Mutating a nanobody against a Bacillaceae helix-turn-helix transcriptional regulator

The surface this nanobody covers is a stretch of helix, the short loop after it and the start of the next helix, on a helix-turn-helix transcriptional regulator from Bacillaceae. It is a strongly charged patch, with acidic and basic side chains side by side and a tryptophan at one edge. The structures and binding changes below are all computational predictions, and none has been measured.

Target: MPVYQDIFCIYQENIWKGIISLLWNILVGDKYMKKLRSNIGWLIDRSKYDREYFRKRYDKSANTISSWCTGKNYPSAPILWDLATLLEVKVEELYSFEEE

Starting nanobody: QVQLVESGGGLVQPGGSLRLSCVASGFTSPDFSENWFRQAPGKEREFVAGVTDDGGRIYYADSVKGRFTVSRDDAKNTVYLQMNSLKPEDTGVYYCKRGDVGSTYSLWGQGTQVTVSS

The two are predicted to dock like this:
């Protein structure tokens, strides 16, 4: 009973911590990892620039630029700040969180 | 070969309405953005209103919100700018700009003059 209960209590506590963590993620959701929608494409399109300007500026492929515009891939942080500067927006405006 | 042609500009009194059209010919993709810009003499070209290539977010400059409306007629390959309650400050050459998902280049139309004057 005594040794048995000590091991069982530790095991139960670890199980409950795991269950609570799982339930927290299920019930609350993982709000820290919300899905992003890219605004880069339409912000470029409404600017005086075309996408080709940025392709040449950053020495990237057309597919890479397209992936930034759709949100399939992300530019590096220095490129994000440069985009925001040229497009005259704050860097956080380059993305929105999707609500599901 | 893709071309954009604006039409519908003209002279109108303050408070009047105009509808601009941007017709694309030779279009090769259904996924495109379309944006209206305007330029008054001696000023920089400025964004007015537009529709995104991802199927339907519409944006307006603060100066035209509530007065202007963008719409698309995909069957006619045309985007419209309905301009109501026009003011002298809306005077300028209006351009459409189109971005195609399949291209990094944008196309510009030739421009159509809008003059709001009594």
């Amino acid at each position: 009973m005594p040794v048995y209960q000590d091991i069982f209590c530790i095991y139960q506590e670890n199980i409950w911590k795991g269950i609570i963590s799982l339930l927290w993620n299920i019930l609350v959701g993982d709000k820290y990892m919300k899905k992003l929608r890219s605004n880069i494409g339409w912000l470029i399109d409404r600017s005086k620039y075309d996408r080709e300007y940025f392709r040449k500026r950053y020495d990237k492929s057309a597919n890479t630029i397209s992936s930034w515009c759709t949100g399939k891939n992300y530019p590096s942080a220095p490129i994000l700040w440069d985009l925001a500067t040229l497009l005259e927006v704050k860097v956080e405006e380059l993305y929105s969180f999707e609500e599901e | 070969q893709v071309q954009l042609v604006e039409s519908g500009g003209g002279l109108v009194q303050p408070g009047g309405s105009l509808r601009l059209s941007c017709v694309a010919s030779g279009f090769t993709s259904p996924d495109f953005s379309e944006n209206w810009f305007r330029q008054a003499p001696g000023k920089e070209r400025e964004f007015v209103a537009g529709v995104t290539d991802d199927g339907g977010r519409i944006y307006y400059a603060d100066s035209v919100k509530g007065r202007f409306t963008v719409s698309r007629d995909d069957a006619k390959n045309t985007v419209y700018l309905q301009m109501n309650s026009l003011k002298p400050e809306d005077t300028g050459v209006y351009y459409c700009k189109r971005g195609d998902v399949g291209s990094t280049y944008s196309l510009w139309g030739q421009g159509t003059q809008v003059t709001v004057s009594s």

Numbering runs sequentially along each chain, with no antibody scheme. At the start, the binder's Ser33 and Asn35 in CDR1 hydrogen bond to target Asp45, and framework Phe37 and Phe47 lie against target Arg46. From CDR2, Thr52 and Tyr59 touch the target's Trp42, and Asp53 pairs with its Arg51. In CDR3, Lys97 hydrogen bonds to the target backbone at Ile44, Asp45, Ser47 and Tyr49, while Thr104 and Tyr105 meet target Glu52.

Each step is made on, and compared with, the best design so far, which I call the template. Mutations are always in the binder and carry forward only when the template is replaced.

Step 1 is Glu34Met + Tyr105Arg, which is predicted to reduce binding. Position 34 in CDR1 has no stable contact either way. Arg105 still lies against target Glu52 but lacks the tyrosine's hydrogen bond, and it brings a positive charge near target Lys56. That could be the cost, but so could an indirect effect of Met34.

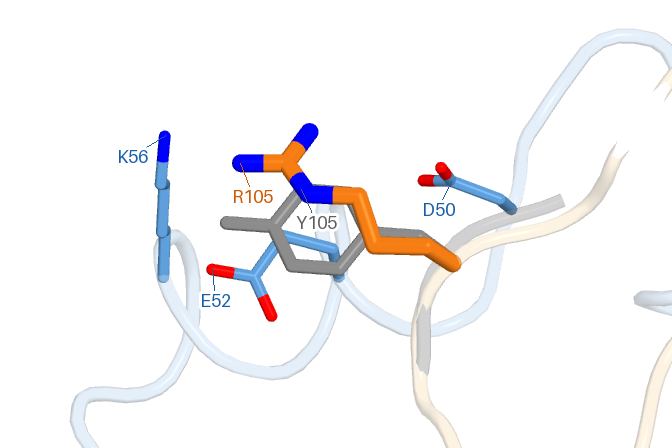
Tyr105Arg beside target Asp50, Glu52 and Lys56, with the old side chain gray, the new one orange and target residues blue. The close-ups each come from a single predicted structure, whose polar contacts are dashed; a bond that most other predictions lack is treated as absent in the text.

In step 2, Thr52Met + Asp53Glu + Tyr105Phe leaves a weaker binder in the model. The nanobody shifts, with Met52 leaving the target's Trp42 for its Gly41 and Cys69. Glu53 keeps the salt bridge to target Arg51 and reaches Ser66 and Thr70. Phe105, having no hydroxyl, loses target Glu52, and binder Ser33 loses target Asp45. The new contacts apparently do not repay the lost ones.

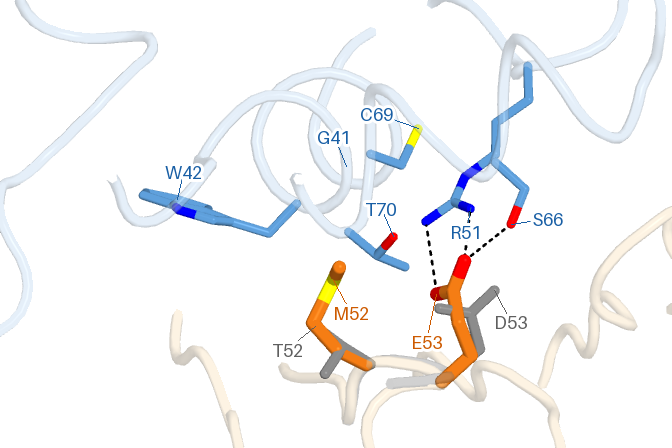
Asp53Glu and Thr52Met near target Trp42, Arg51, Ser66 and Cys69, with the old binder laid onto the new pose.

With Tyr59Ala + Tyr105Val + Ser106Thr in step 3, predicted binding weakens. Ala59 still touches target Trp42, and Thr106 in CDR3 settles against target Asp50, but the short Val105 no longer contacts target Glu52. Target Arg51 also loses its salt bridge to binder Asp53 and its backbone hydrogen bond to binder Thr104, suggesting a looser hold on that helix.

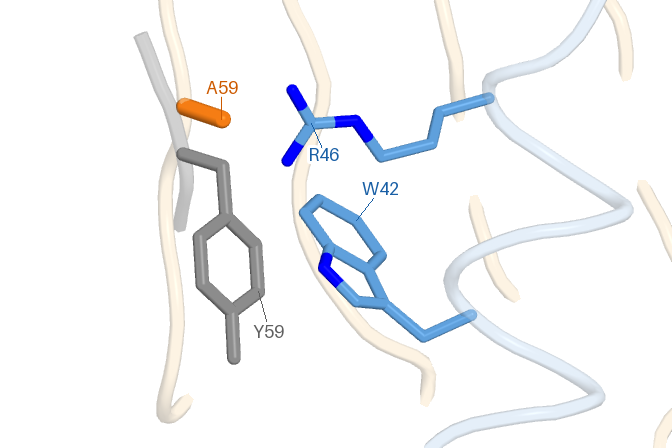
Tyr59Ala with target Trp42 and Arg46.

Step 4 brings Asn35Ala + Arg57Lys, and computed binding goes down. Lys57 in CDR2 keeps a positive charge near target Arg37, so little changes there. Ala35 gives up the hydrogen bond to the backbone of target Asp45 and the packing on Arg46, which makes it the likelier cause.

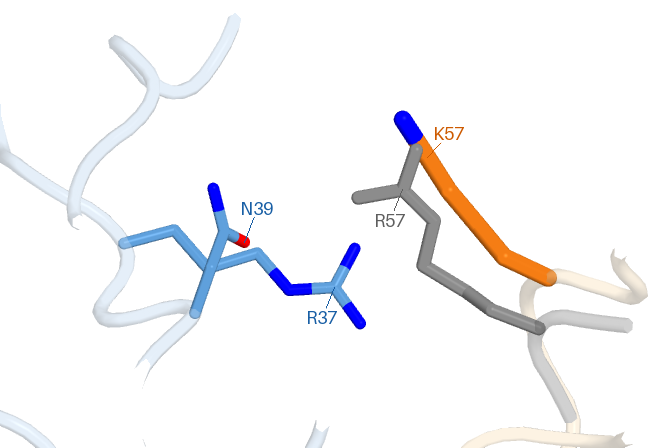
Arg57Lys with target Arg37 and Asn39.

The step 5 variant, Thr52Asp + Gly99Arg + Tyr105Arg, is modelled as a stronger binder and becomes the template. Gly99 in CDR3 made no lasting contact, whereas Arg99 packs on target Asp45 and Arg51 and forms a salt bridge with Asp45. Arg105 stays against target Glu52, Asp52 drops the contact with target Trp42, and binder Asp53 loses its pairing with Arg51. The new salt bridge plausibly outweighs having two arginines close together, though no variant isolates it. Tyr105Arg also appeared in step 1, so a mutation cannot be judged from one combination.

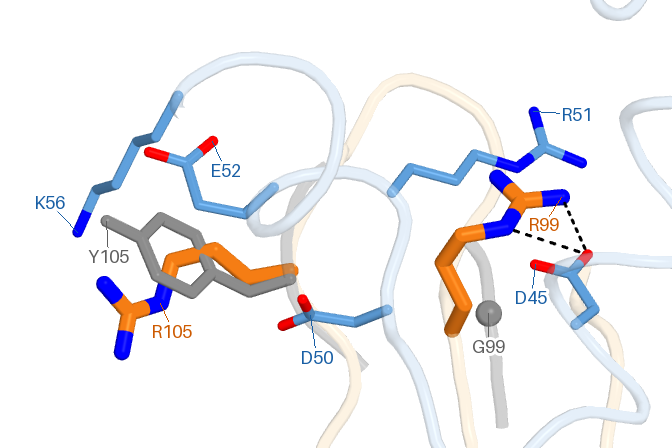
Tyr105Arg and Gly99Arg with target Asp45, Arg51, Glu52 and Lys56.

Step 6, Arg57Asn + Arg99His + Ser106Phe, is predicted to fall far below the template. No reliable binding arrangement emerges, so there are no new contacts to read. A shorter, mostly neutral histidine would be unlikely to keep Arg99's salt bridge to target Asp45, and Phe106 adds bulk near target Asp50, but both explanations are guesses.

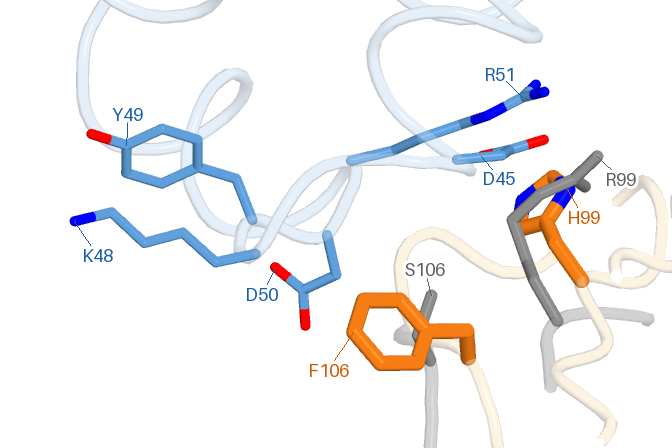
Arg99His and Ser106Phe with target Asp45, Asp50 and Arg51.

Step 7 makes Asp54Gly + Tyr59Phe in CDR2, which improves predicted binding and gives a new template. Asp54 only grazed target Arg37, and Gly54 has no stable contact. Tyr59 by now only brushed target Arg46, but Phe59 packs against it, and binder Asp52 gains a salt bridge to the same arginine. An aromatic ring and a carboxylate suit arginine's flat, charged end well, and the glycine may help the loop adjust.

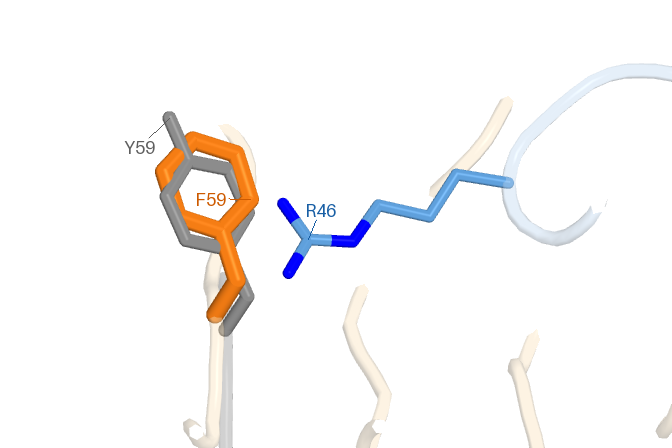
Tyr59Phe with target Arg46.

In step 8, Arg57Tyr + Thr104Ile leaves an about equally good binder by prediction, so the template stays. Position 57 merely trades a glancing touch on target Trp42 for one on Arg46. Ile104 loses the threonine's hydrogen bond to target Glu52, but keeps the backbone-to-backbone bonds with Arg51 and Glu52 and adds packing on Arg55. The hydroxyl seems dispensable when those remain.

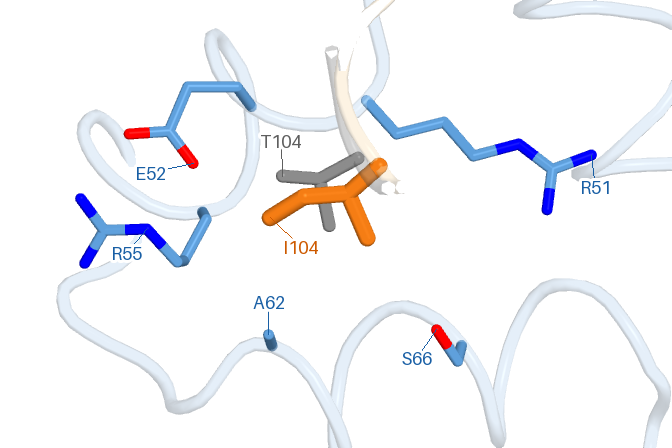
Thr104Ile with target Arg51, Glu52, Arg55 and Ala62.

With Asp53Asn + Phe59Ile in step 9, modelled binding weakens. Asn53 removes a negative charge near target Asp45, which sounds helpful. However, Ile59 packs on target Trp42 instead of Arg46, and binder Asp52 loses its salt bridge. The looser grip on Arg46 probably matters more than the relieved repulsion.

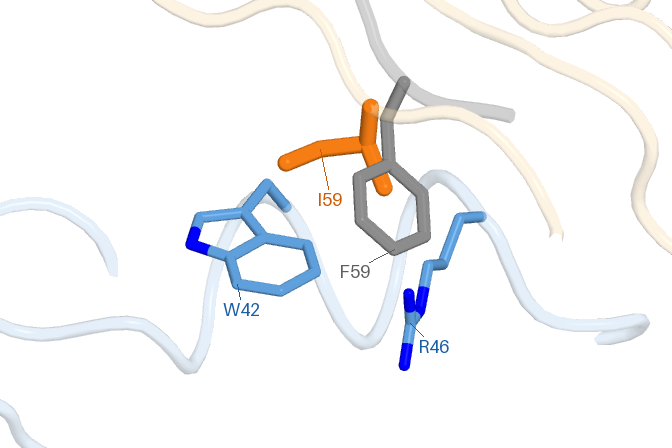
Phe59Ile with target Trp42 and Arg46.

Step 10 is Ser33Arg + Arg99Asn + Arg105Lys, and predicted binding drops sharply. Arg33 takes over the salt bridge to target Asp45 as Asn99 loses contact. Lys105 touches target Glu52 without the salt bridge that Arg105 makes in this template. The binder shifts, and its Asn35 loses the backbone bond to target Asp45. Supplying the same charge from a different position does not appear to be equivalent.

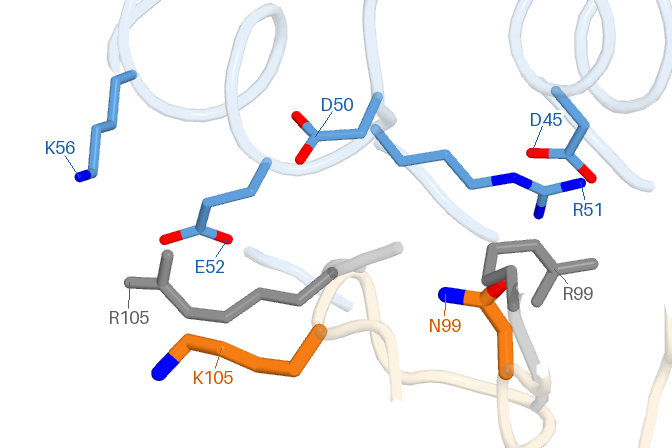
Arg105Lys and Arg99Asn with target Asp45, Arg51, Glu52 and Lys56.

The step 11 variant, Ser33Tyr + Asp52Glu + Arg99Tyr, is modelled as a much weaker binder. Tyr99 hydrogen bonds to target Asp45 but offers no charge. Tyr33 leaves Asp45 for target Arg51 and Thr70, and Glu52 of the binder fails to keep the salt bridge to target Arg46. The whole nanobody moves, perhaps to fit the two rings, and its Asn35 and Phe37 lose contacts with the target's Arg46 and Ser47, respectively.

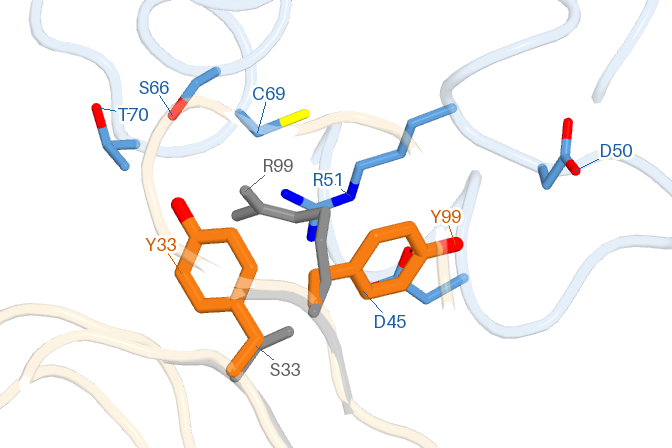
Arg99Tyr and Ser33Tyr near target Asp45, Arg51 and Thr70, with the old binder laid onto the new pose.

Step 12, Arg57Gly + Thr104Asp, falls well short of the template in the prediction. Gly57 gives up only a faint contact. Asp104 gains a salt bridge to target Arg51 but loses the backbone bonds to Arg51 and Glu52, and binder Asn35 and Arg105 lose contacts too. Isoleucine kept those backbone bonds, so my inference is that a carboxylate is a poor fit beside target Glu52.

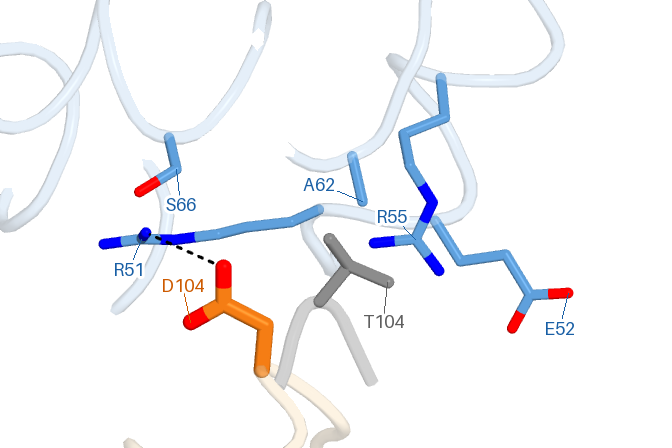
Thr104Asp with target Arg51, Glu52, Arg55 and Ala62.

Step 13 tries Asn35Tyr + Asp52Asn + Asp53Glu, which reduces computed binding. Tyr35 packs on target Asp45 and Arg46 without the asparagine's backbone bond, and Glu53 keeps a like charge near Asp45. Neutral Asn52 loses the salt bridge to target Arg46, while binder Phe59 moves over to target Trp42. Packing seems a poor replacement for these polar contacts.

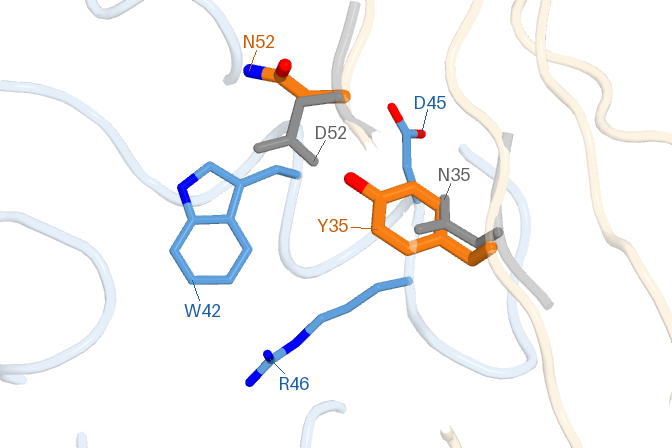
Asn35Tyr and Asp52Asn with target Trp42, Asp45 and Arg46.

In step 14, Ser33Lys + Phe59Trp leaves a far weaker binder in the model. Despite its opposite charge, Lys33 hardly reaches target Asp45, and the serine's hydrogen bond is gone. Trp59 spans target Trp42 and Arg46, but binder Asp52 loses its salt bridge. The larger side chains may be disturbing a close fit.

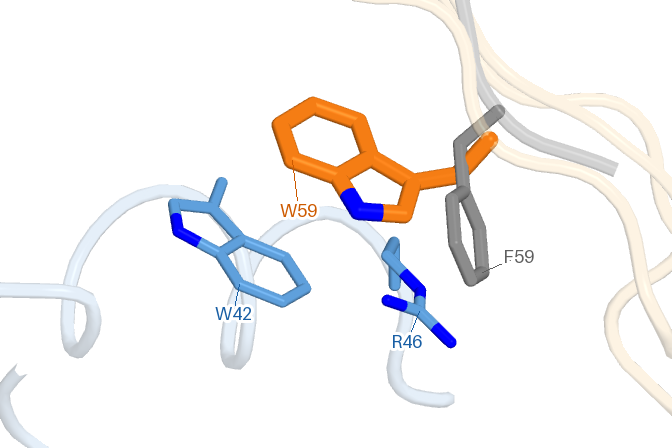
Phe59Trp with target Trp42 and Arg46.

With Asn35Arg + Lys97Arg in step 15, predicted binding weakens greatly. Arg35 swaps the backbone bond to target Asp45 for a salt bridge. Arg97 keeps the backbone bonds to target Ser47 and Tyr49 but loses those to Ile44 and Asp45, and binder Asp52 lets go of target Arg46. Lysine's compact amino group probably fits this cluster of backbone carbonyls better than a broad guanidinium does.

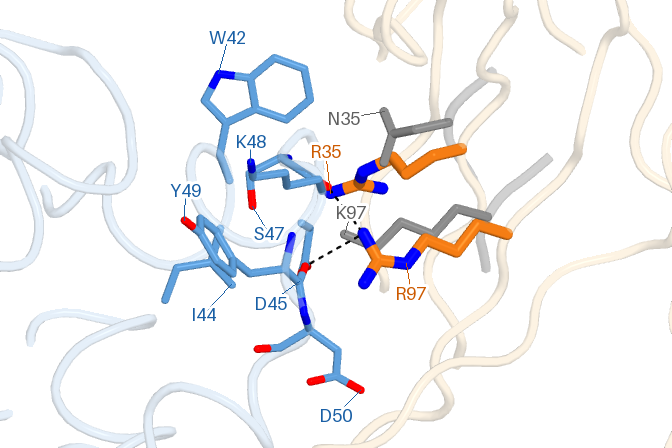
Lys97Arg and Asn35Arg with target Ile44, Asp45, Ser47 and Tyr49.

Step 16 is Asp52Tyr + Arg105Tyr + Ser106Arg, and expected binding goes down a long way. The model cannot place the binder with any certainty, so contacts cannot explain the result. The mutations do remove the charges that paired with target Arg46 and Glu52, and put a long side chain near target Asp50.

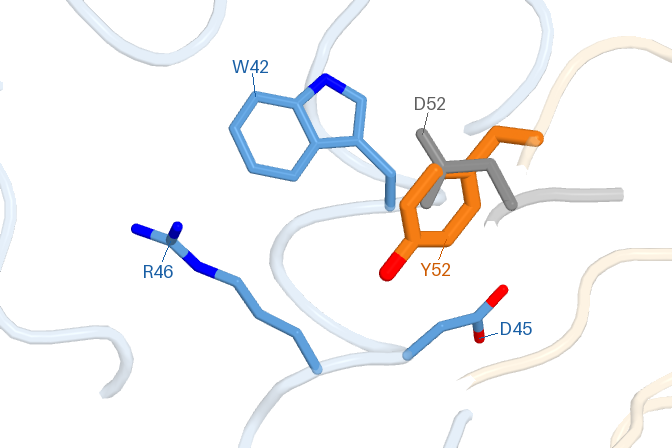
Asp52Tyr with target Trp42, Asp45 and Arg46.

The step 17 variant, Ser33Ala + Asp53Arg + Arg105Ile, is modelled as a much weaker binder. Ala33 cannot hydrogen bond to target Asp45, Arg53 finds no lasting partner, and Ile105 touches target Glu52 with no salt bridge. Binder Asp52 and Phe59 both come off target Arg46, so the loss is probably spread across the interface.

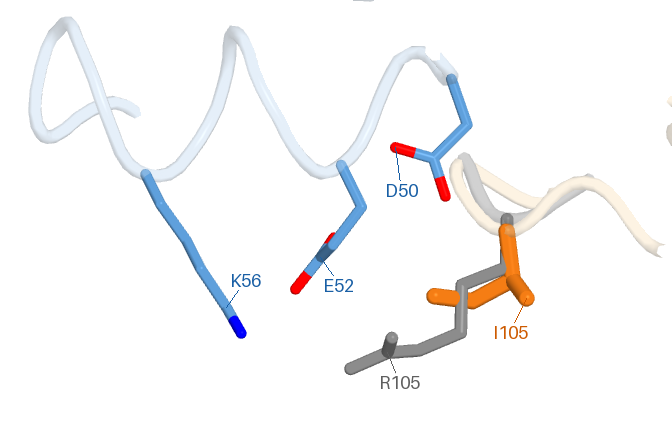
Arg105Ile with target Asp50, Glu52 and Lys56.

The best design overall is the step 7 template, carrying Thr52Asp + Asp54Gly + Tyr59Phe + Gly99Arg + Tyr105Arg. It is predicted to bind far better than the starting nanobody, with a confidently modelled interface.

Final nanobody: QVQLVESGGGLVQPGGSLRLSCVASGFTSPDFSENWFRQAPGKEREFVAGVDDGGGRIFYADSVKGRFTVSRDDAKNTVYLQMNSLKPEDTGVYYCKRRDVGSTRSLWGQGTQVTVSS

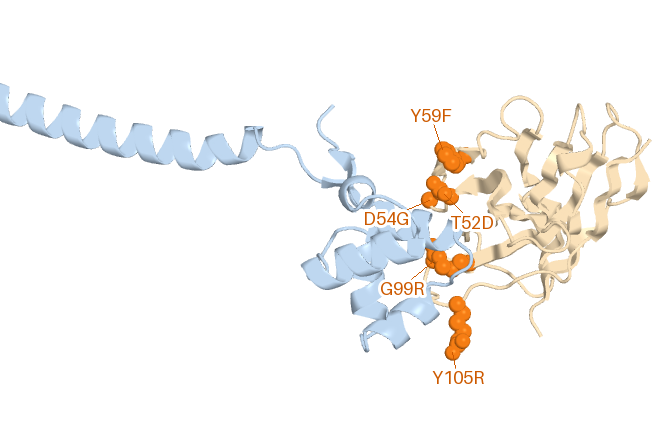
The final complex, with the target pale blue, the binder pale orange and side chains that differ from the start as orange spheres.

Because every step changed several residues, the preferences for this target are inferences. The predictions favor surrounding target Asp45 with a small hydrogen-bonding Ser33, an Asn35 that reaches its backbone and an Arg99 that pairs with its charge. They favor Lys97 against the backbone of the neighboring helix end and loop. For target Arg46, they favor the rings of binder Phe37, Phe47 and Phe59 together with a short acid, Asp52. At target Arg51 and Glu52, they favor an uncharged threonine or isoleucine at binder position 104 that keeps the backbone pairing, with Arg105 alongside.

The predictions argue against bulky residues at binder positions 33 and 35, an acid at 104, and trading contact with target Arg46 for contact with Trp42. Above all, they disfavor a new salt bridge that comes at the expense of existing backbone hydrogen bonds.